# Reshaping an antibody against a lipoyl-binding domain

A lysine on a short loop between two strands is the landmark of this site, with a methionine and several other nonpolar residues nearby. The target is a lipoyl-binding domain-containing protein from Pseudomonadota, and the binder is an antibody Fv. Every structure and binding change here is computed, not measured.

Target: MERLAWREPLADGTAALTKEELMDLEITVPDLGEESPEATFVGWLKSVGEPVRAGEAIAEVMTQKVNLEVASPADGVLHAQLVEPEQTVAPGAVIGTVRTP

Starting antibody: VH: DVQLQESGPSLVKPSQTLSLTCSVTGDSVTSDIWSWIRKFPGNRLEYMGYVLSSGMTVYNPSLKSRISITRDTSKNQYYLDLNSVTTEDTATYYCANWLGDYWGQGTLVTVSA VL: DIVLTQSPATLSVTPGNSVSLSCRASQSVSNNLHWYQQKSHESPRLLIKFANKLASGIPSRFSGSGSGTDFTLSINSVETEDFGMYFCQQGANLHPTFGGGTKLEIK

Folding the sequences together gives this model.
């Protein structure tokens, strides 16, 4: 299937959404614990365009004490990387997107 | 009990690559963040770089063109390669974990013609 | 790089007296500041982690204080085994740095 085709079946509550809106999920920094309000972004473990699975580590952040992996929210393809190494990130910050099939 | 031991040559010629091994016992090389640190004559310490539990590496920007840190999980070792050394790289080299609880004894490496 | 400036460079003290060593950072490191001791021919030994937490096995005569940019290592009633070099180290970003050190020597 190429076709980034629109789905326009009449059962259409969903037809109001574009395929791209349904396909892209935000990758967010997990809760770092109460002692760690922020972390430093270390780097990506996956490149844009690379397939990922739900729960797979795709990026890494470092708190004052430990490194933590950031997991993909879904199966899909890493679509966007919005942060670079050495940037400060907080819990809930969007660092990228995964495009679902 | 965690123990770290550096090994490698004590003398390296200018322009060559300095290669050191850190042997880790009592913990896995994949269970912590493992560092290389050196002390120059005159008591100046420099944090050279480290490898995260994921295998990702971070290097001191002043060394980034010359440094490589790798590991071998089957031997429970991690390594330092420092390319194109000069006499300015003469130092005692230490392996250590990120939090600094464990240090090797250090190995003096002299860079001399 | 975050520069750590230690003062004084050398501190002479008679055993039994108390001392304080200073470490000043060029920008805030929050509490991510650690203190090491290094005696001649030995590896660095972690004394204080995260500004004020005593490391395992370290005598209680050592203590740390401060946050942000100004930090102090205190040694109450210095003992003869305490003479040597003292370094502060920050880990607040991906690029840790050390201070230039303070030499603690017998007066």
């Amino acid at each position: 299937m190429e076709r980034l085709a629109w789905r326009e079946p009449l059962a259409d509550g969903t037809a109001a959404l574009t395929k791209e809106e349904l396909m892209d999920l935000e990758i967010t920094v997990p809760d770092l614990g109460e002692e760690s309000p922020e972390a430093t972004f270390v780097g990506w473990l996956k490149s844009v365009g690379e397939p990922v699975r739900a729960g797979e580590a795709i990026a890494e952040v470092m708190t004052q004490k430990v490194n933590l992996e950031v997991a993909s929210p879904a199966d899909g393809v890493l679509h966007a990387q919005l942060v670079e190494p050495e940037q400060t990130v907080a819990p809930g910050a969007v660092i990228g997107t995964v495009r679902t099939p | 009990d965690v123990q770290l031991q550096e090994s490698g040559p004590s003398l390296v010629k200018p322009s060559q690559t300095l290669s050191l091994t850190c042997s880790v016992t009592g913990d896995s090389v994949t269970s912590d963040i493992w560092s290389w640190i050196r002390k120059f004559p005159g008591n100046r310490l420099e944090y050279m770089g480290y490898v995260l539990s994921s295998g990702m590496t971070v290097y001191n920007p002043s060394l980034k063109s010359r440094i490589s840190i790798t590991r071998d999980t089957s031997k429970n070792q991690y390594y330092l390669d420092l390319n194109s050394v000069t006499t300015e790289d003469t130092a005692t080299y230490y392996c250590a974990n990120w939090l600094g609880d464990y240090w090797g004894q250090g190995t003096l490496v002299t860079v001399s013609a | 790089d975050i520069v750590l400036t230690q003062s004084p460079a050398t501190l002479s003290v008679t055993p039994g007296n108390s001392v304080s060593l200073s470490c000043r950072a060029s920008q805030s490191v929050s509490n991510n500041l650690h203190w090491y001791q290094q005696k001649s021919h030995e590896s660095p030994r972690l004394l204080i982690k995260f500004a004020n937490k005593l490391a395992s096995g370290i005598p209680s005569r050592f203590s740390g204080s401060g946050s942000g940019t100004d930090f102090t290592l205190s040694i109450n009633s210095v003992e003869t085994e305490d003479f040597g070099m003292y370094f502060c180290q920050q880990g607040a970003n991906l690029h840790p740095t050390f201070g230039g050190g303070t030499k603690l020597e017998i007066k």

Antibody residues are marked heavy or light and numbered sequentially along each chain. Each candidate is built from, and compared with, the best design so far, called the template.

## Heavy Val58 to Phe

Heavy Val58 only grazes target Val42. What happens with the larger Phe?

Result: Predicted affinity falls sharply, and the model cannot place the antibody reliably. There may be little room beyond valine.

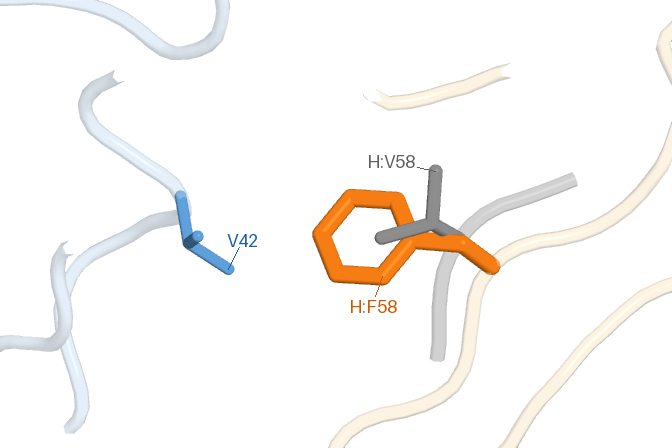
Heavy Val58 to Phe, with the old side chain gray, the new one orange and target Val42 blue. In every panel, a dashed line is a polar contact in that particular model; some don't hold up in repeat predictions, and the text doesn't count them.

## Heavy Ile33 to Val and Ser54 to Leu

Heavy Ile33 rests on target Asn67, and heavy Ser54 hydrogen-bonds to target Glu60. How do Val and Leu compare?

Result: Predicted binding is improved, and both swaps enter the template. Heavy Val33 touches target Met62 and Asn67. Heavy Leu54 lies against target Leu45, Glu60 and Glu69, with a backbone hydrogen bond to Glu60, while heavy Met56 gains contact with target Trp44 and Glu60. Broader packing probably helps, though neither swap can be credited alone.

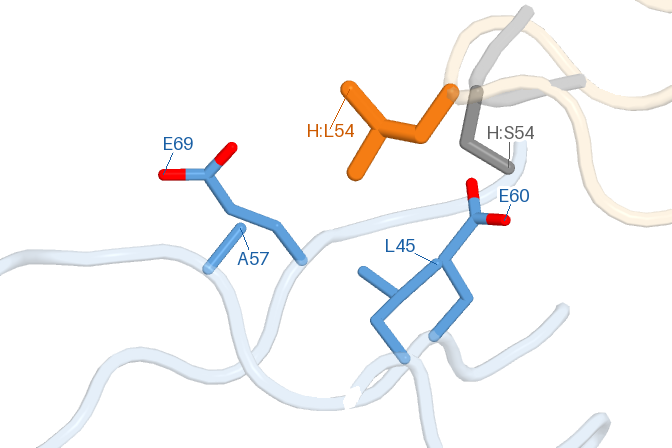
Heavy Ser54 to Leu beside target Leu45, Ala57, Glu60 and Glu69.

## Heavy Val58 to Leu and Leu99 to Ile

Heavy Val58 brushes target Val42, while heavy Leu99 leans on target Lys65. What do Leu and Ile, respectively, do here?

Result: The candidate scores far below the template, with no dependable pose. Added bulk or shifted branching could be responsible.

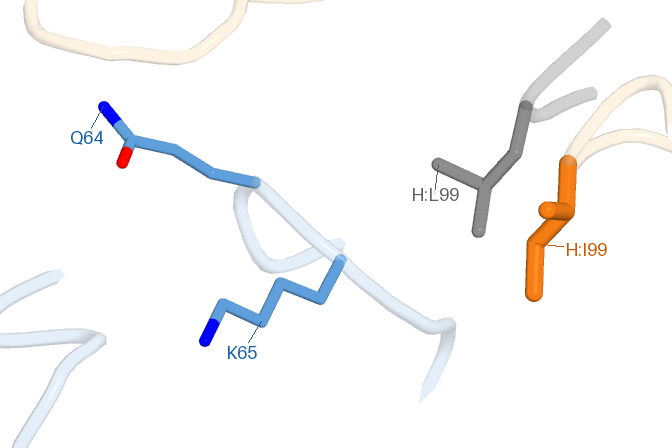
Heavy Leu99 to Ile near target Gln64 and Lys65.

## Light Ala92 to Pro and Leu94 to Phe

Light Ala92 skims target Thr40, and light Leu94 covers target Thr40, Val42, Met62 and Glu86. What if they become Pro and Phe?

Result: By the model, binding is much less likely, and the placement is uncertain. Proline may distort the loop, or phenylalanine may crowd the interface.

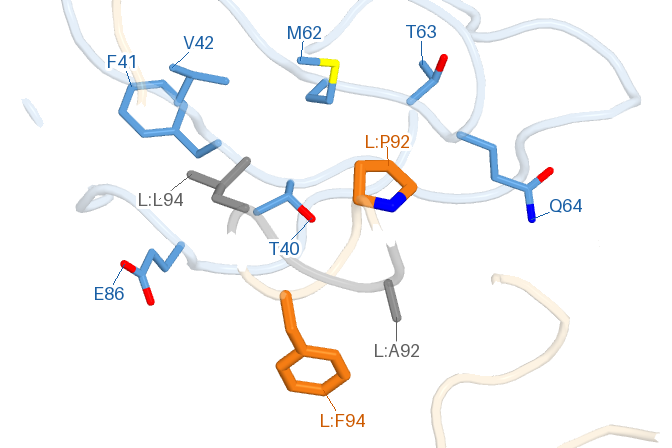
Light Ala92 to Pro and Leu94 to Phe, laid onto the earlier pose near target Thr40, Val42, Met62 and Glu86.

## Heavy Leu99 to Phe

How does Phe fare where heavy Leu99 meets target Lys65?

Result: Predicted binding is reduced. No trustworthy pose emerges, but leucine may fit the lysine's hydrocarbon stem better.

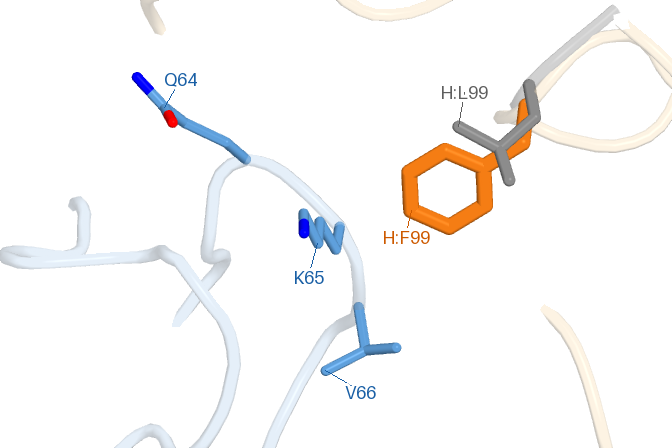
Heavy Leu99 to Phe beside target Gln64, Lys65 and Val66.

## Heavy Met56 to Leu

Heavy Met56 spans target Val42, Gly43, Trp44, Leu45 and Glu60. What follows from the shorter Leu?

Result: Predicted affinity rises, making this the template. Heavy Leu56 gives up target Trp44, keeps the other contacts and adds a backbone hydrogen bond to target Glu60. Its shape may let the loop sit more snugly.

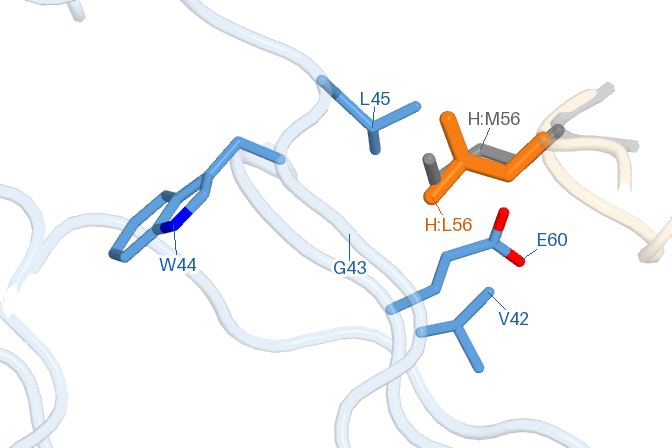
Heavy Met56 to Leu against target Val42 through Leu45 and Glu60.

## Heavy Leu54 to Ser and Leu56 to Phe

Both heavy leucines touch target Leu45 and make backbone hydrogen bonds to target Glu60. Suppose Ser takes position 54 and Phe position 56: what then?

Result: Predicted binding is greatly reduced, with no convincing pose. Lost packing, added bulk or both could explain it.

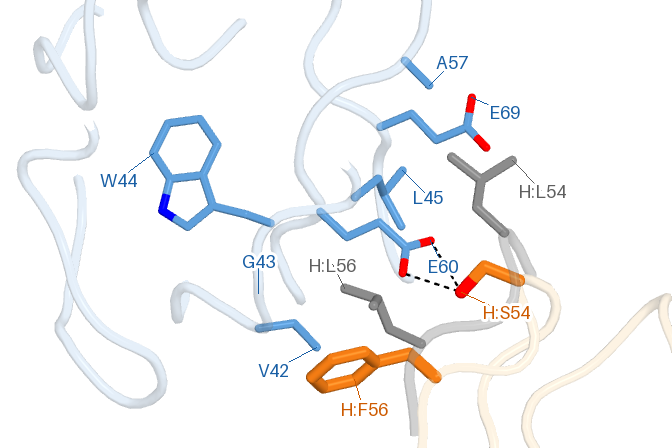
Heavy Leu54 to Ser and Leu56 to Phe near target Val42, Leu45, Glu60 and Glu69.

## Heavy Leu54 to Ile

Heavy Leu54 contacts target Leu45, Glu60 and Glu69. How does its isomer Ile compare?

Result: Predicted affinity falls steeply. Heavy Ile54 keeps that packing and adds target Ala57, and heavy Ser53 gains a hydrogen bond to target Glu60. However, heavy positions 54 and 56 both lose their backbone bonds to that glutamate. Branching next to the backbone may shift the loop, costing more than the new contacts repay.

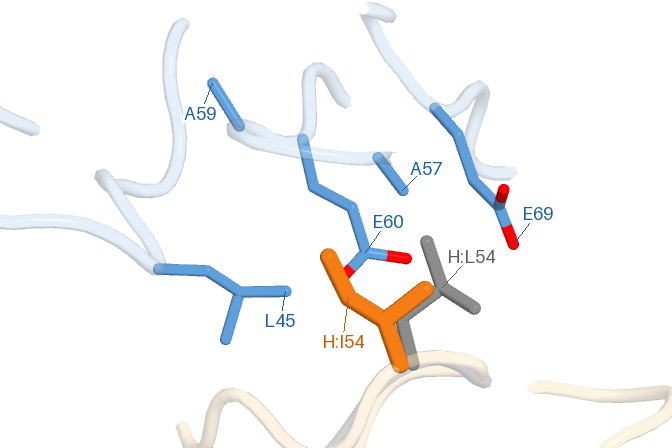
Heavy Leu54 to Ile among target Leu45, Ala57, Glu60 and Glu69.

## Heavy Val33 to Tyr and Trp98 to His

Heavy Val33 touches target Met62 and Asn67; heavy Trp98 touches target Met62 and hydrogen-bonds to the backbone of target Gln64. What do Tyr and His bring?

Result: This candidate scores below the template. Heavy Tyr33 contacts and hydrogen-bonds to target Asn67, but heavy His98 makes no lasting contact, and heavy Leu52 loses target Glu60, Met62 and Asn67. Uncovering the nonpolar methionine is a plausible cost.

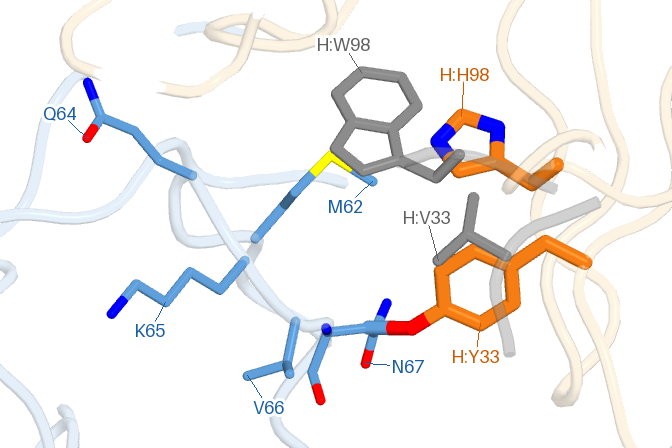
Heavy Val33 to Tyr and Trp98 to His around target Met62, Gln64 and Asn67.

## Heavy Ser53 to Phe and Leu54 to Phe

Heavy Ser53 hydrogen-bonds to target Asn67, and heavy Leu54 covers target Leu45, Glu60 and Glu69. What if both become Phe?

Result: The model finds binding far less likely. The antibody adopts another pose, with heavy Phe53 on target Pro51, Val52 and Arg53, and heavy Phe54 on target Arg53 and Asp75. The paired rings probably do not fit the original site.

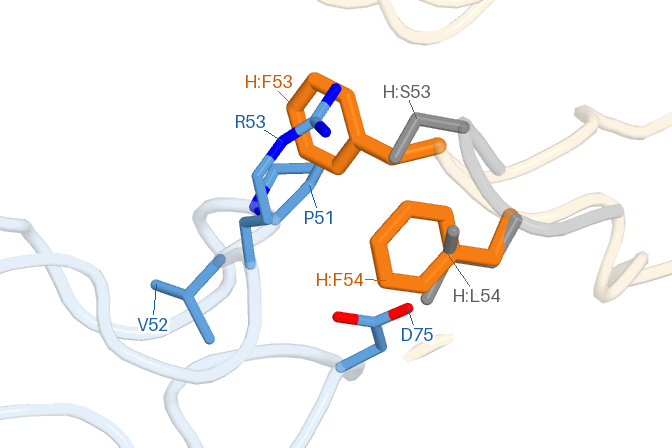
Heavy Ser53 to Phe and Leu54 to Phe by target Pro51, Val52, Arg53 and Asp75, with the old binder laid onto the new pose.

## Heavy Leu56 to Phe

Heavy Leu56 sits over target Val42, Gly43, Leu45 and Glu60. What does Phe do on its own?

Result: Predicted affinity falls a long way, and no reliable pose is found. This swap alone suffices for a large loss, perhaps because the space over the glycine cannot take a ring.

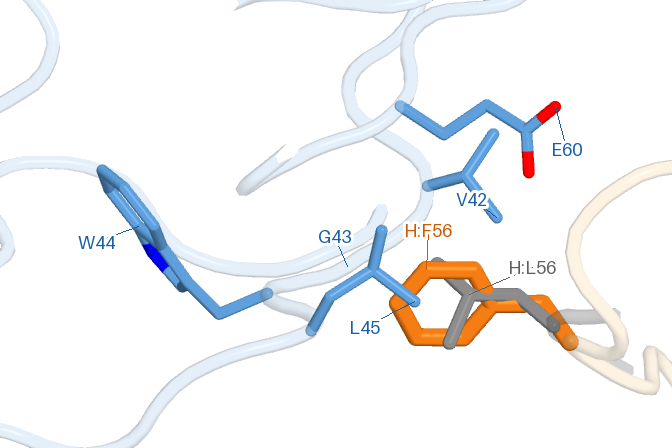
Heavy Leu56 to Phe over target Val42 through Leu45 and Glu60.

## Light Phe50 to Glu

Light Phe50 lies against target Gln64 and Lys65. How does negatively charged Glu behave there?

Result: Predicted binding is essentially unchanged, and the template stays. Light Glu50 still touches target Gln64 and forms a salt bridge with target Lys65, while light Asn32 gains packing and a hydrogen bond with target Gln64. These gains may only offset the lost ring and the cost of drawing charges out of water.

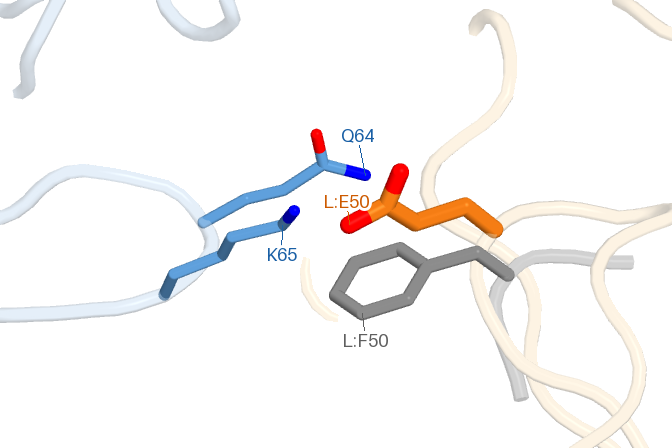
Light Phe50 to Glu beside target Gln64 and Lys65.

## Heavy Leu56 to Ile and Trp98 to Arg

Heavy Leu56 meets target Val42, Gly43, Leu45 and Glu60, and heavy Trp98 meets target Met62 and Gln64. Where do Ile and Arg leave the candidate?

Result: It scores far below the template. Heavy Arg98 preserves the tryptophan's contacts. Heavy Ile56 packs as before but loses the backbone bond to target Glu60, and heavy Val33 leaves target Met62. The missing bond may again matter, though the swaps cannot be separated.

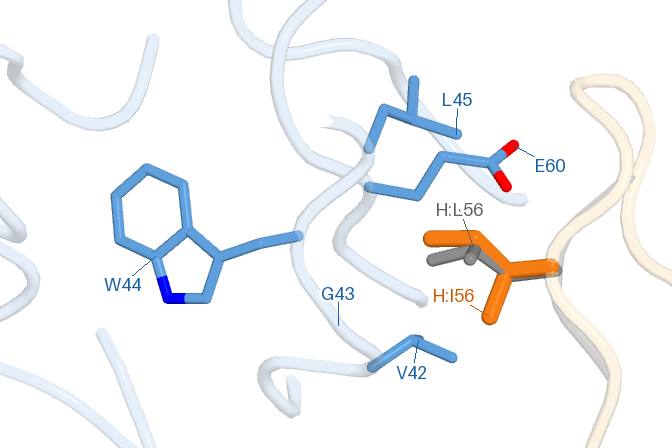
Heavy Leu56 to Ile against target Val42 through Leu45 and Glu60.

## Heavy Val33 to Phe and light Phe50 to His

Heavy Val33 contacts target Met62 and Asn67, and light Phe50 contacts target Gln64 and Lys65. What comes of Phe and His in their places?

Result: Predicted binding is strongly reduced. The pose is too uncertain for contacts to explain why.

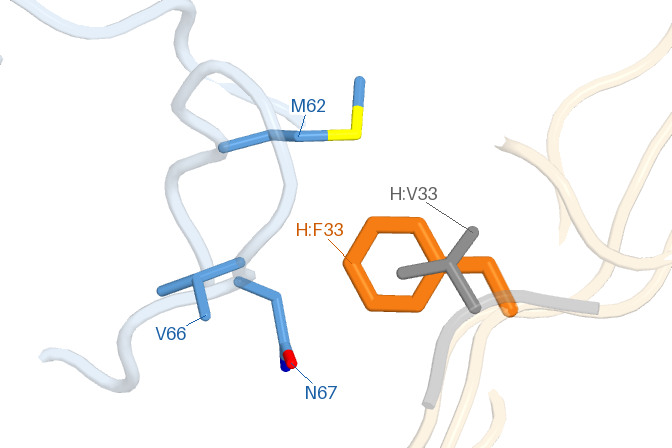
Heavy Val33 to Phe near target Met62, Val66 and Asn67.

## Heavy Tyr50 to Phe and light Gly91 to Thr

Heavy Tyr50 rests on target Met62, while light Gly91 has no consistent target contact. What is the effect of Phe and Thr?

Result: Predicted affinity rises, and the template takes both swaps. Neither new residue steadily touches the target. Light Asn32 gains a hydrogen bond to target Gln64, and heavy Leu52 loses target Met62. These contacts do not clearly explain the gain, which may be indirect.

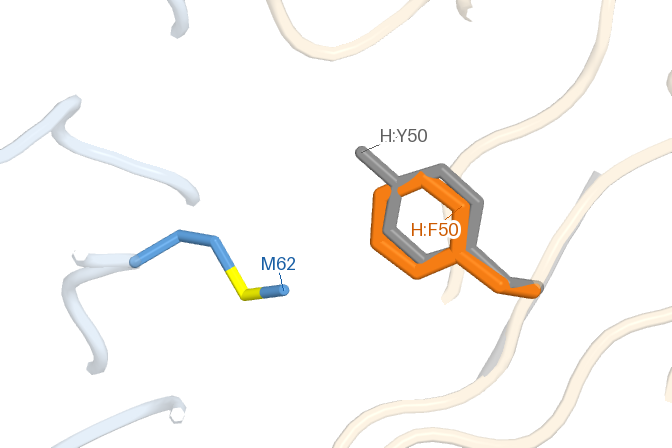
Heavy Tyr50 to Phe with target Met62.

## Heavy Leu56 to Asp

Heavy Leu56 covers target Val42, Gly43, Leu45 and Glu60. How does Asp, similarly shaped but charged, compare?

Result: By the model, this candidate is much less likely to bind and has no credible pose. A carboxylate probably suits neither the nonpolar patch nor the neighbouring glutamate.

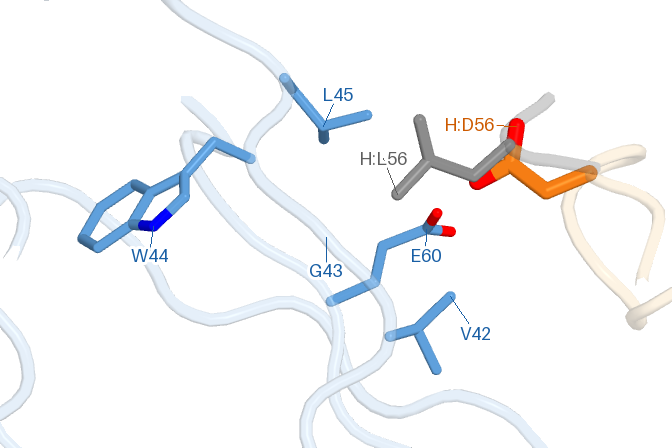
Heavy Leu56 to Asp beside target Val42 through Leu45 and Glu60.

## The final design

The best design carries heavy Ile33 to Val, Tyr50 to Phe, Ser54 to Leu and Met56 to Leu, plus light Gly91 to Thr. Its predicted binding is greatly improved over the start, and the model is moderately confident of the interface.

Final antibody: VH: DVQLQESGPSLVKPSQTLSLTCSVTGDSVTSDVWSWIRKFPGNRLEYMGFVLSLGLTVYNPSLKSRISITRDTSKNQYYLDLNSVTTEDTATYYCANWLGDYWGQGTLVTVSA VL: DIVLTQSPATLSVTPGNSVSLSCRASQSVSNNLHWYQQKSHESPRLLIKFANKLASGIPSRFSGSGSGTDFTLSINSVETEDFGMYFCQQTANLHPTFGGGTKLEIK

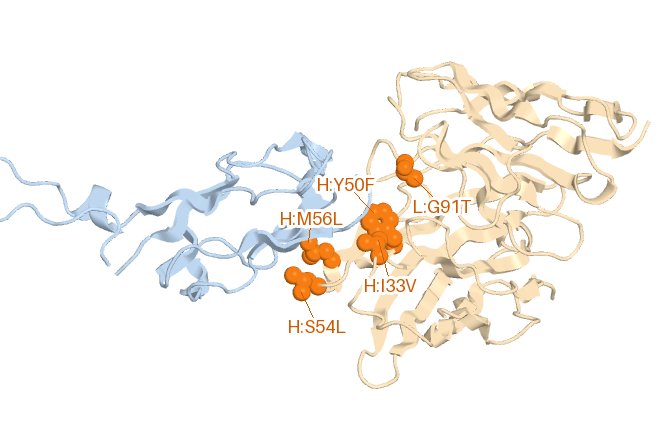
The final complex, with the target pale blue, the antibody pale orange and the changed side chains as orange spheres.

## What does this target want?

The predictions favor leucines at heavy 54 and 56 in CDR-H2, packing around target Leu45 while making backbone hydrogen bonds to target Glu60. Shape appears to matter as well as nonpolar character, since even isoleucine at heavy 54 scores far lower.

In the favored design, nonpolar heavy Val33, heavy Trp98 and light Leu94 surround target Met62, and heavy Leu52 rests on target Val42, Glu60 and Asn67. Heavy Leu99 and light Phe50 meet target Lys65, where a salt bridge brings no clear predicted gain. Polar side chains complete the interface: heavy Ser53 bonds to target Asn67, light Asn31 and Asn32 to target Gln64, and light His95 to target Glu86.

The predictions argue against Phe at heavy 56, 58 or 99, against Asp at heavy 56, and against trading the backbone bonds to target Glu60 for extra side-chain contact.